# Reshaping a minibinder for an acyl carrier protein

The starting design is a 68-residue minibinder that rests its second and third helices against the target, an acyl carrier protein from Streptomycetaceae.

Starting design: PSPDEIIDILLKEFEKLLKRVKDEKARKVYEALKEFREKAKSEEEKKEVIEMLYDEILDFMEEHGIPQ

Target: MTRFDETISMVADAFAETLGTTDIDSETGFFDLGADSTTIVRFAFRLRKHWPDLRTVDVFSHPTVAELSAYLTMASPESPGKPLIRSSPADSRADLRADER

Computed backbone of the complex, before any changes:
Amino acid sequence: MTRFDETISMVADAFAETLGTTDIDSETGFFDLGADSTTIVRFAFRLRKHWPDLRTVDVFSHPTVAELSAYLTMASPESPGKPLIRSSPADSRADLRADER
Amino acid sequence: PSPDEIIDILLKEFEKLLKRVKDEKARKVYEALKEFREKAKSEEEKKEVIEMLYDEILDFMEEHGIPQ
Repeated sequence: MTRFDETISMVADAFAETLGTTDIDSETGFFDLGADSTTIVRFAFRLRKHWPDLRTVDVFSHPTVAELSAYLTMASPESPGKPLIRSSPADSRADLRADER
Repeated sequence: PSPDEIIDILLKEFEKLLKRVKDEKARKVYEALKEFREKAKSEEEKKEVIEMLYDEILDFMEEHGIPQ
């Protein structure tokens, strides 16, 4: 089983659970499957448990299980993408604050 | 503060950010969260709205280089 096949299964399961259904066609648009915008944001939030770097806007840009799964597979093809860190060591010399580095 | 008060604060903060920086996709996320907020009845659903709003605001600020 390929990484893409595993990703499709995980994404489809998350979407099915969010929508409350059991059969997800991977080529049908999320909105054509019955999702509304609130479904999409909840679905994205659920997916971030597995892909912490996923942004909700990326789900809107890839609006089928197949397309989103391809995006997620490409985003971590050889090694998991690191979370976008703030910047180079130069930023680490900034003043320390509760919500800044 | 109550969960509803926290949600109000976070929605206002996100709206301020969206007025400063045009981002159509982030606008769609904001509108979806406002809609979900109106459907959120249980304390658990309201907690989800709070967590999602907080994450979306941080993601927006990071993407556009806005200090936290």

All structures and effects described here come from computation, not experiment.

On binder helix 2, Lys25 and Val29 cover the target's Thr56, Val57 and Phe60, while Ala32 and Leu33 meet target Val41 and Lys39 pairs with target Asp36. On helix 3, Met52 lies against target Val41 and Phe45, and Asp59 forms salt bridges with target Arg48 and Arg55. Each replacement is made in the running best binder, initially this design.

## 1. Leu33Ala

What happens to affinity when Leu33Ala is introduced?

Predicted affinity falls. Leu33 rests on target Val41, whereas the alanine design cannot be placed reliably. A methyl group is probably too short to preserve that hydrophobic contact.

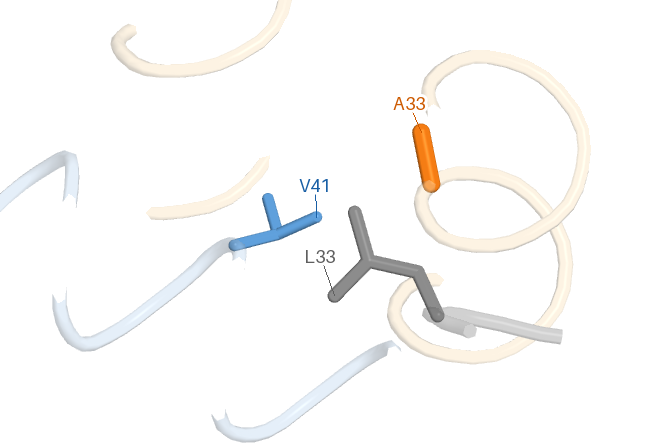
Leu33Ala beside target Val41, with the old side chain gray, the new one orange and the target blue. In every panel, a dashed line is a polar contact in that particular model; the text follows the consensus of the predictions, so the two can differ.

## 2. Leu33Glu

Is the interaction likely to be reinforced by Leu33Glu?

No, it is predicted to be severely undermined. No dependable binding arrangement emerges. Putting a carboxylate where leucine meets target Val41 likely strips water from a charge without offering it a partner.

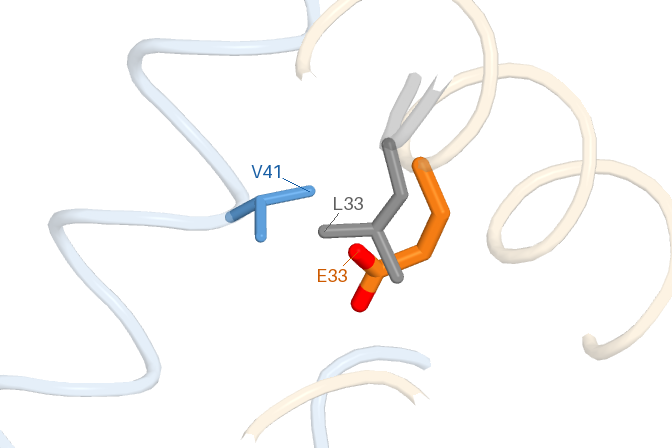
Leu33Glu beside target Val41.

## 3. Gln68Met

Would the Gln68Met design outcompete the running best?

Plausibly not; their predicted binding is evenly matched. Neither side chain holds on to the target from this terminal loop position. Binder Glu62 loses its salt bridge to target Arg55 at no evident cost. The replacement is not kept.

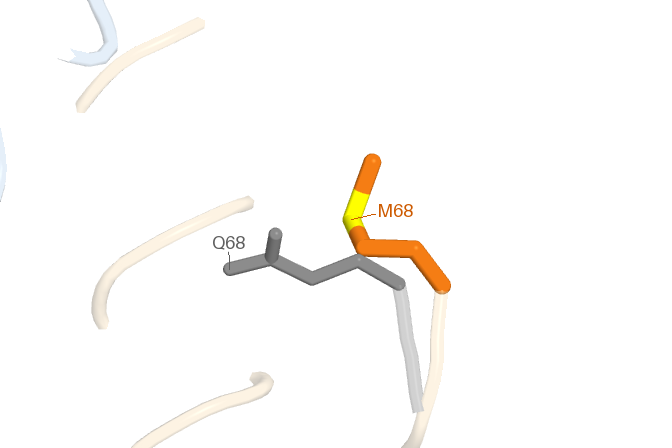
Gln68Met, with the old binder overlaid on the new pose and no target residue near enough to draw.

## 4. Ala32Gln

Is Ala32Gln better, worse or the same for binding?

Far worse, by prediction. Ala32 nestles against target Ser37 and Val41, and the glutamine design finds no convincing fit. The helix probably lies too close here to accommodate a long side chain.

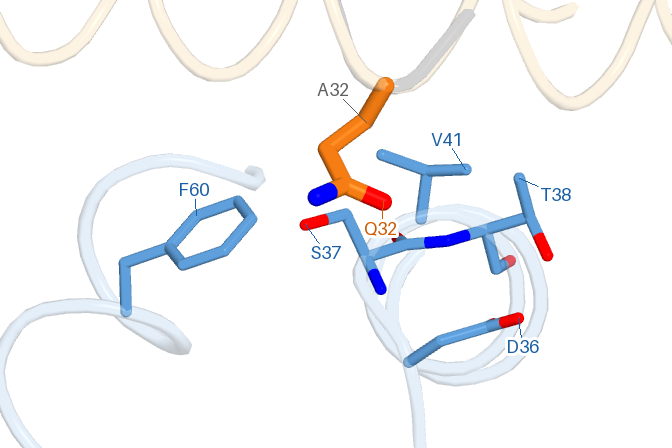
Ala32Gln overlaid on the earlier pose, near target Ser37, Val41 and Phe60.

## 5. Met52Trp, Asp59Glu, Gln68Lys

Does binding go down after Met52Trp, Asp59Glu and Gln68Lys?

Yes, predicted binding drops sharply. The binder's placement becomes uncertain. Tryptophan may crowd target Val41 and Phe45 where flexible methionine fits, and glutamate may disturb the bridges to target Arg48 and Arg55, but the replacements cannot be judged separately.

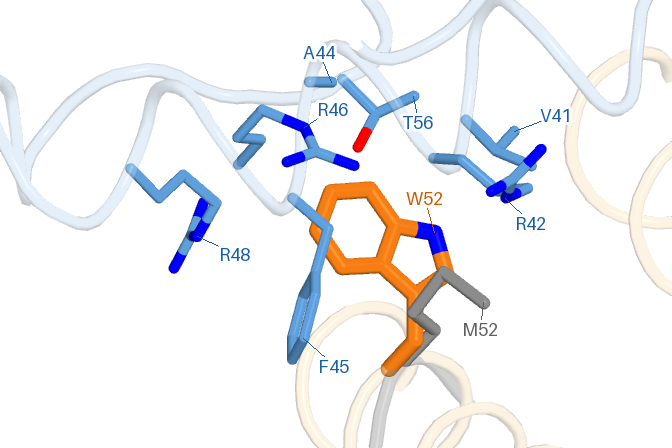
Met52Trp overlaid on the earlier pose, near target Val41, Arg42 and Phe45.

## 6. Gln68Arg

What does Gln68Arg do to affinity?

It leaves predicted affinity about where it is. Arginine, like glutamine, makes no lasting target contact. Binder Glu35 settles against target Thr38 without apparent benefit, and the starting design stays.

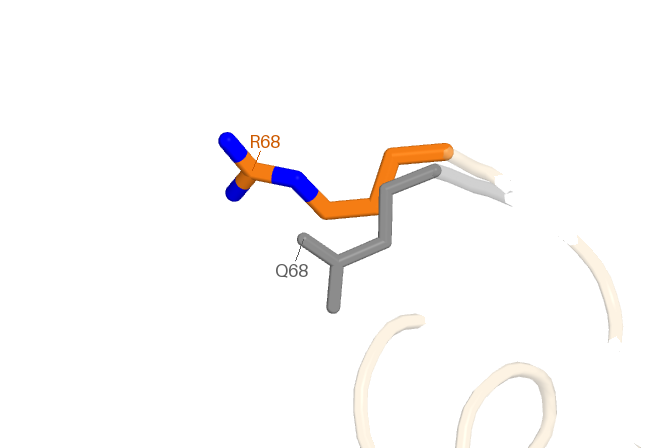
Gln68Arg, with the old binder overlaid on the new pose and no target residue near enough to draw.

## 7. Ala26Val

How does affinity respond when Ala26Val is introduced?

Computed affinity holds steady. Both side chains only graze target Val57, so the extra bulk seems to add little, and binder Ala32 loses contact with target Val41. The running best is unchanged.

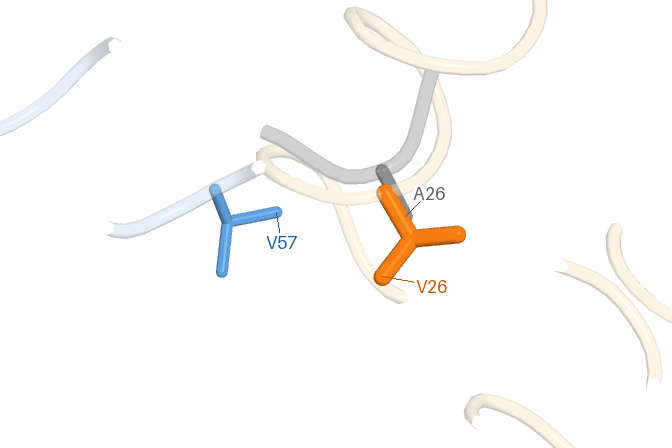
Ala26Val beside target Val57.

## 8. Asp59Arg

Is Asp59Arg likely to reinforce the interaction?

No, it is expected to undermine it. Aspartate pairs with target Arg48 and Arg55, while the arginine design has no trustworthy pose. Repulsion between like charges is a reasonable explanation.

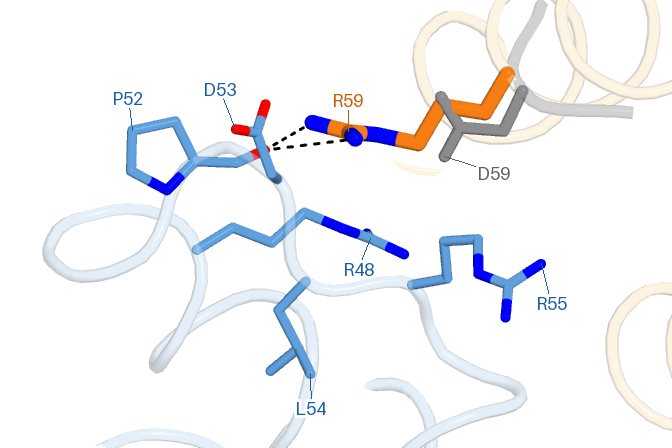
Asp59Arg near target Arg48, Asp53 and Arg55.

## 9. Lys25Arg, Ala32Ser, Lys39Leu

Would a design with Lys25Arg, Ala32Ser and Lys39Leu outcompete the running best?

No, it is predicted to lose by a wide margin. Beforehand, Lys25 hydrogen-bonds to target Ser61, Ala32 fits against target Ser37 and Val41, and Lys39 pairs with target Asp36. Afterward, no clear pose forms. Leucine cannot make that salt bridge, though any of the replacements could contribute.

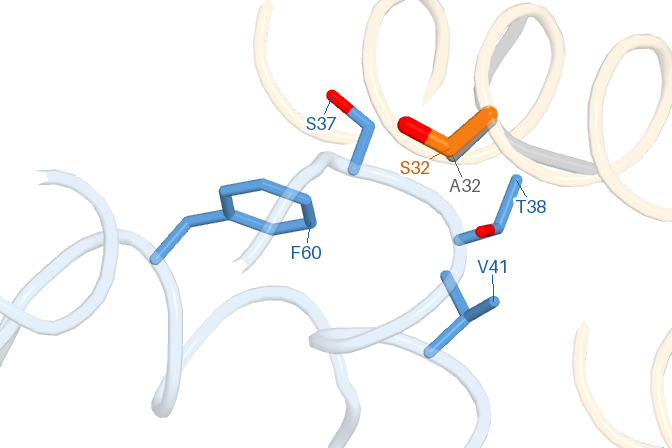
Ala32Ser overlaid on the earlier pose, near target Ser37 and Val41.

## 10. Lys28Arg, Glu35Asp, Phe36Ser

Is binding better, worse or the same with Lys28Arg, Glu35Asp and Phe36Ser?

Predicted binding is better, and this becomes the running best. In a shifted pose, Arg28 leans on target Phe60, where lysine has no steady contact. Position 35 still skims target Thr38, and Ser36 keeps phenylalanine's contact with target Thr38 but leaves Arg42. Binder Ala32 and Glu62 release target Val41 and Arg55, respectively. Arginine's flat end may suit the aromatic ring, but no single replacement can take the credit.

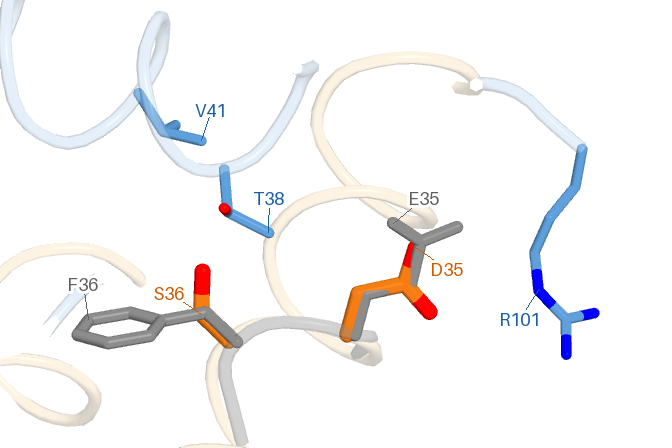
Phe36Ser and Glu35Asp near target Thr38 and Val41, with the old binder overlaid on the new pose.

## 11. Lys25Met, Glu48Tyr, Met52Leu

After Lys25Met, Glu48Tyr and Met52Leu, does binding go down?

Yes, modelled binding falls steeply. In the running best, Lys25 contacts target Val57, Glu48 brushes target Phe45, and Met52 spans target Val41, Arg42 and Phe45. The new design cannot be positioned with confidence. Branched leucine may fit methionine's space poorly, although its effect is not isolated.

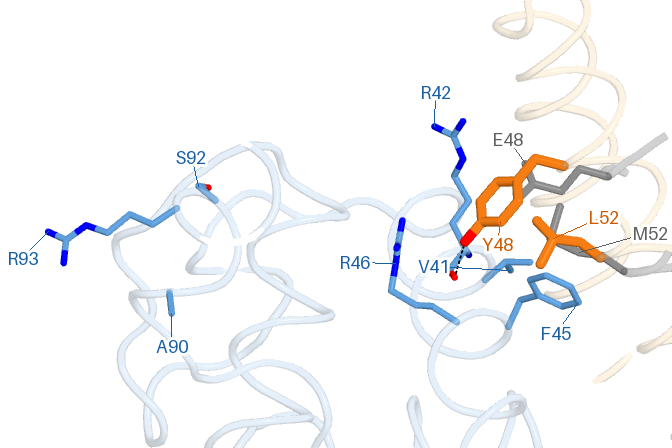
Met52Leu and Glu48Tyr near target Val41, Arg42 and Phe45.

## 12. Ile9Phe, Lys39Glu, Glu48Ile

What do Ile9Phe, Lys39Glu and Glu48Ile do to affinity?

They reduce predicted affinity. The binder sits differently: position 39 trades target Asp36 and Thr38 for a salt bridge with target Arg42, and position 48 goes from grazing target Phe45 to lying against Phe45, Arg48 and Lys49. Position 9 stays out of the interface. The charge reversal may favor a poorer arrangement despite the new contacts.

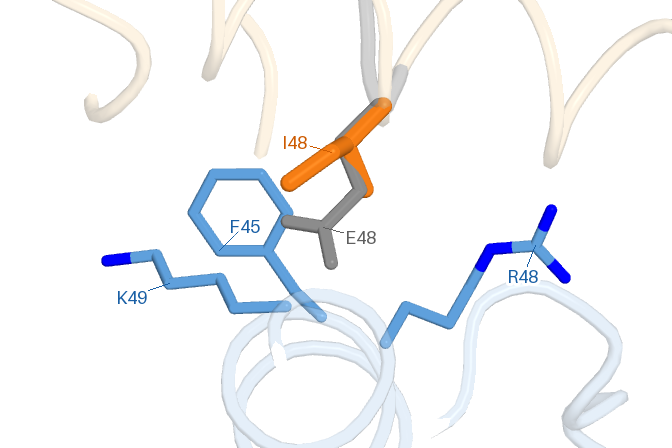
Glu48Ile near target Phe45, Arg48 and Lys49, with the old binder overlaid on the new pose.

## 13. Glu63Asp

What happens to affinity with Glu63Asp?

Predicted affinity rises, and the replacement is carried forward. Both acids form a salt bridge with target Arg55, so the contacts alone do not explain the gain. The pose shifts, perhaps because the shorter side chain lets the helix settle more comfortably.

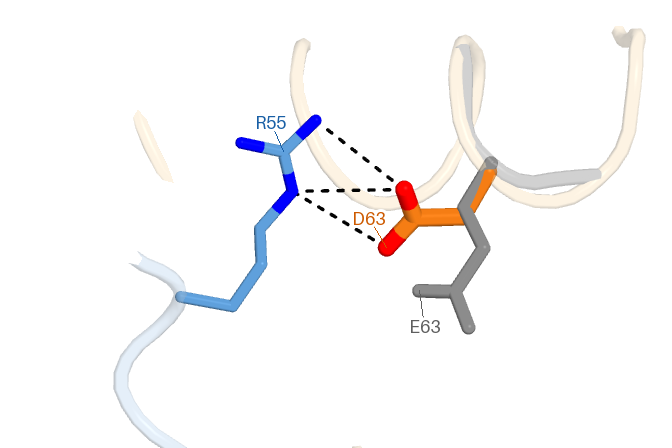
Glu63Asp beside target Arg55, with the old binder overlaid on the new pose.

## 14. Ala32Ile, Glu48Asp, Glu56Gly

Are Ala32Ile, Glu48Asp and Glu56Gly likely to reinforce the interaction?

No, they are predicted to weaken it greatly. In a different pose, Ile32 reaches target Phe31 and Phe60 as well as Ser37, and position 48 stays on target Phe45. Gly56 lacks glutamate's hydrogen bond to target Thr56. That loss, or displacement by the bulkier Ile32, could be responsible.

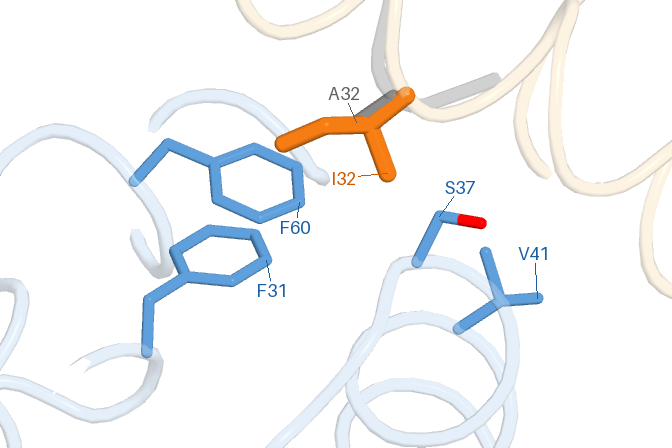
Ala32Ile near target Phe31, Ser37 and Phe60, with the old binder overlaid on the new pose.

## 15. Ala26Val, Arg28Lys, Asp59Gly

Would a design with Ala26Val, Arg28Lys and Asp59Gly outcompete the running best?

Yes, it is predicted to win by a wide margin, and all three are carried forward. Position 26 still grazes target Val57, Lys28 leaves target Phe60, and Gly59 gives up the salt bridges to target Arg48 and Arg55. As the pose shifts, binder Asp55 takes over from Glu48 against target Phe45, and Asp63 presses against target Arg55.

These contacts do not readily explain so large a gain. Removing the side chain at 59 may let helix 3 seat better, but that replacement is not tested alone.

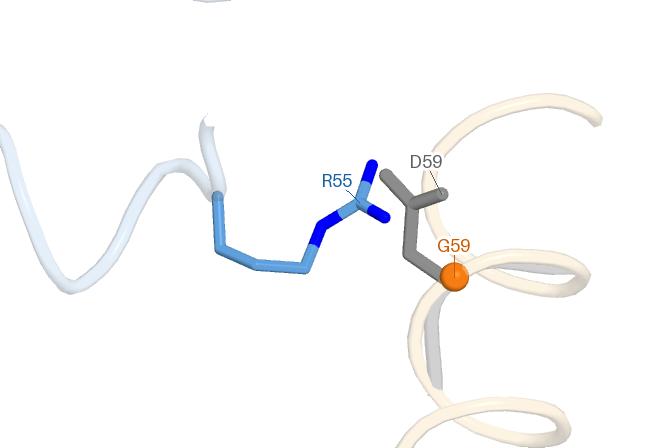
Asp59Gly beside target Arg55, with the old binder overlaid on the new pose.

## 16. Lys25Asn

Is the Lys25Asn design better, worse or the same at binding?

It is computed to be worse. Asparagine retains the contact with target Val57, but binder Lys39 loses a hydrogen bond to target Thr38. Lysine's length or charge may help position the whole helix.

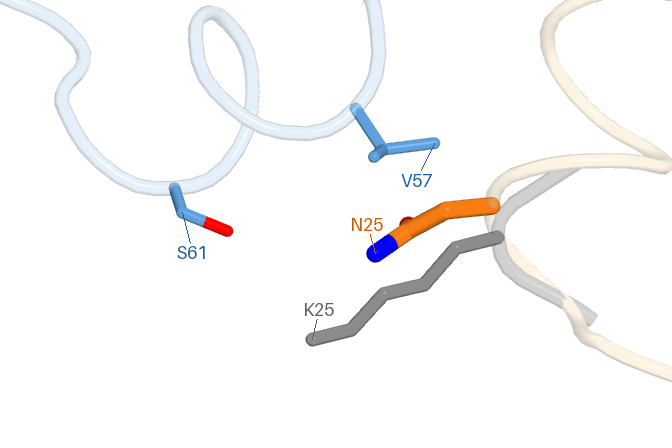
Lys25Asn near target Val57 and Ser61.

## 17. Val26Glu

Does binding decline after Val26Glu?

No, predicted binding goes up, giving a new running best. Where valine only brushes target Val57, glutamate lies against it and forms a salt bridge with target Arg55, suggesting that both reach and charge help. The pose shifts: binder Lys25 hydrogen-bonds to target Ser61, and Lys28 and Val29 meet target Phe60, while binder Asp55 and Asp63 lose their packing against target Phe45 and Arg55, respectively.

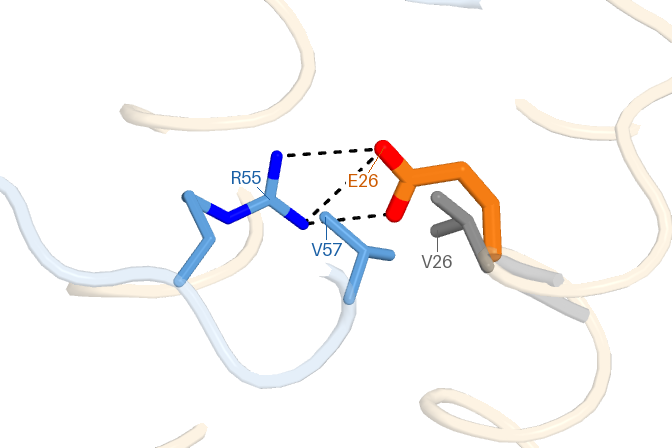
Val26Glu near target Arg55 and Val57, with the old binder overlaid on the new pose.

## 18. Val29Ala, Asp35Glu, Ser36Phe

What do Val29Ala, Asp35Glu and Ser36Phe do to affinity?

They leave expected affinity essentially alone and are not kept. With a shift in pose, position 29 exchanges target Phe60 for Val57, and Glu35 remains peripheral. Phe36 covers target Thr38, Val41, Arg42 and Phe45, a surface serine hardly reaches, but binder Lys25 loses its hydrogen bond to target Ser61. Gains and losses may cancel.

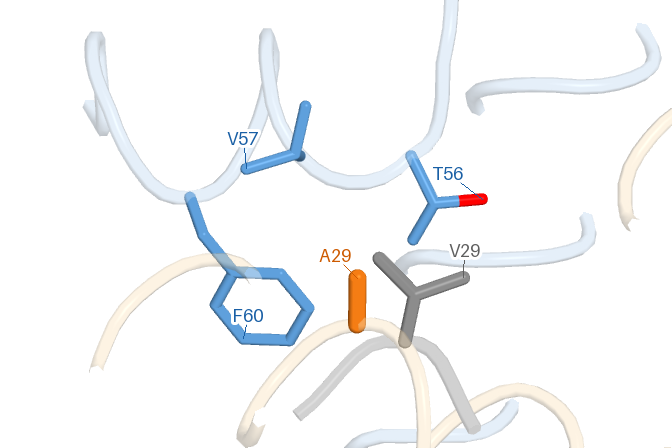
Val29Ala near target Thr56, Val57 and Phe60.

## 19. Glu26Phe, Lys28Tyr, Glu51Asp

What happens to affinity when Glu26Phe, Lys28Tyr and Glu51Asp are introduced?

Predicted affinity falls. Phe26 keeps contact with target Val57 but forfeits the bridge to Arg55, Tyr28 leaves target Phe60, and position 51 stays on target Phe45. Binder Glu56 also loses its bridge to target Arg55, and Glu62 approaches the like-charged target Asp53. Poorer charge pairing is a plausible cause.

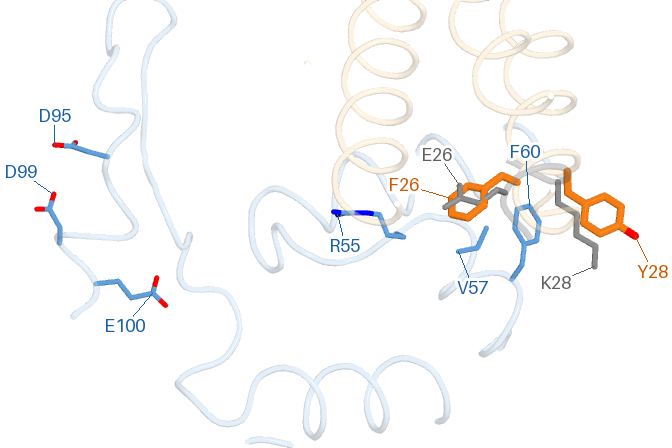
Glu26Phe and Lys28Tyr near target Arg55, Val57 and Phe60.

## What this target wants from a binder

The overall best is design 17: PSPDEIIDILLKEFEKLLKRVKDEKERKVYEALKDSREKAKSEEEKKEVIEMLYDEILGFMEDHGIPQ

It carries Ala26Glu, Glu35Asp, Phe36Ser, Asp59Gly and Glu63Asp. Its interface is confidently modelled, and it is predicted to bind far better than the starting design.

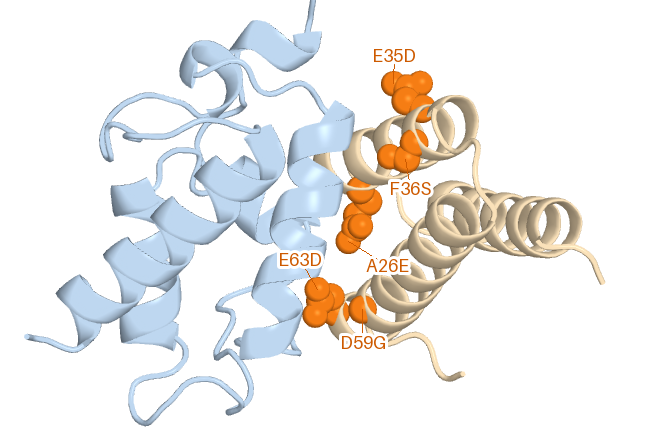
The final complex, with the target pale blue, the binder pale orange and side chains that differ from the start as orange spheres.

The predictions favor a snug hydrophobic center: small Ala32 and larger Leu33 against target Val41, with flexible Met52 extending to target Phe45. Beside it, binder Lys25, Lys28 and Val29 cover the patch around target Val57 and Phe60.

They also favor well-placed charges around that center. Binder Glu26, Glu56 and Asp63 pair with target Arg55, binder Asp55 and Glu56 with target Arg48, and Lys39 with target Asp36. Position 59 need not be acidic, since glycine hydrogen-bonds to target Arg55 through its backbone.

The predictions argue against bulk at binder position 32, alanine or an acid at 33, arginine at 59 and asparagine at 25. Replacing Met52, Lys39 or Glu56 also looks risky, though that evidence comes only from combined replacements.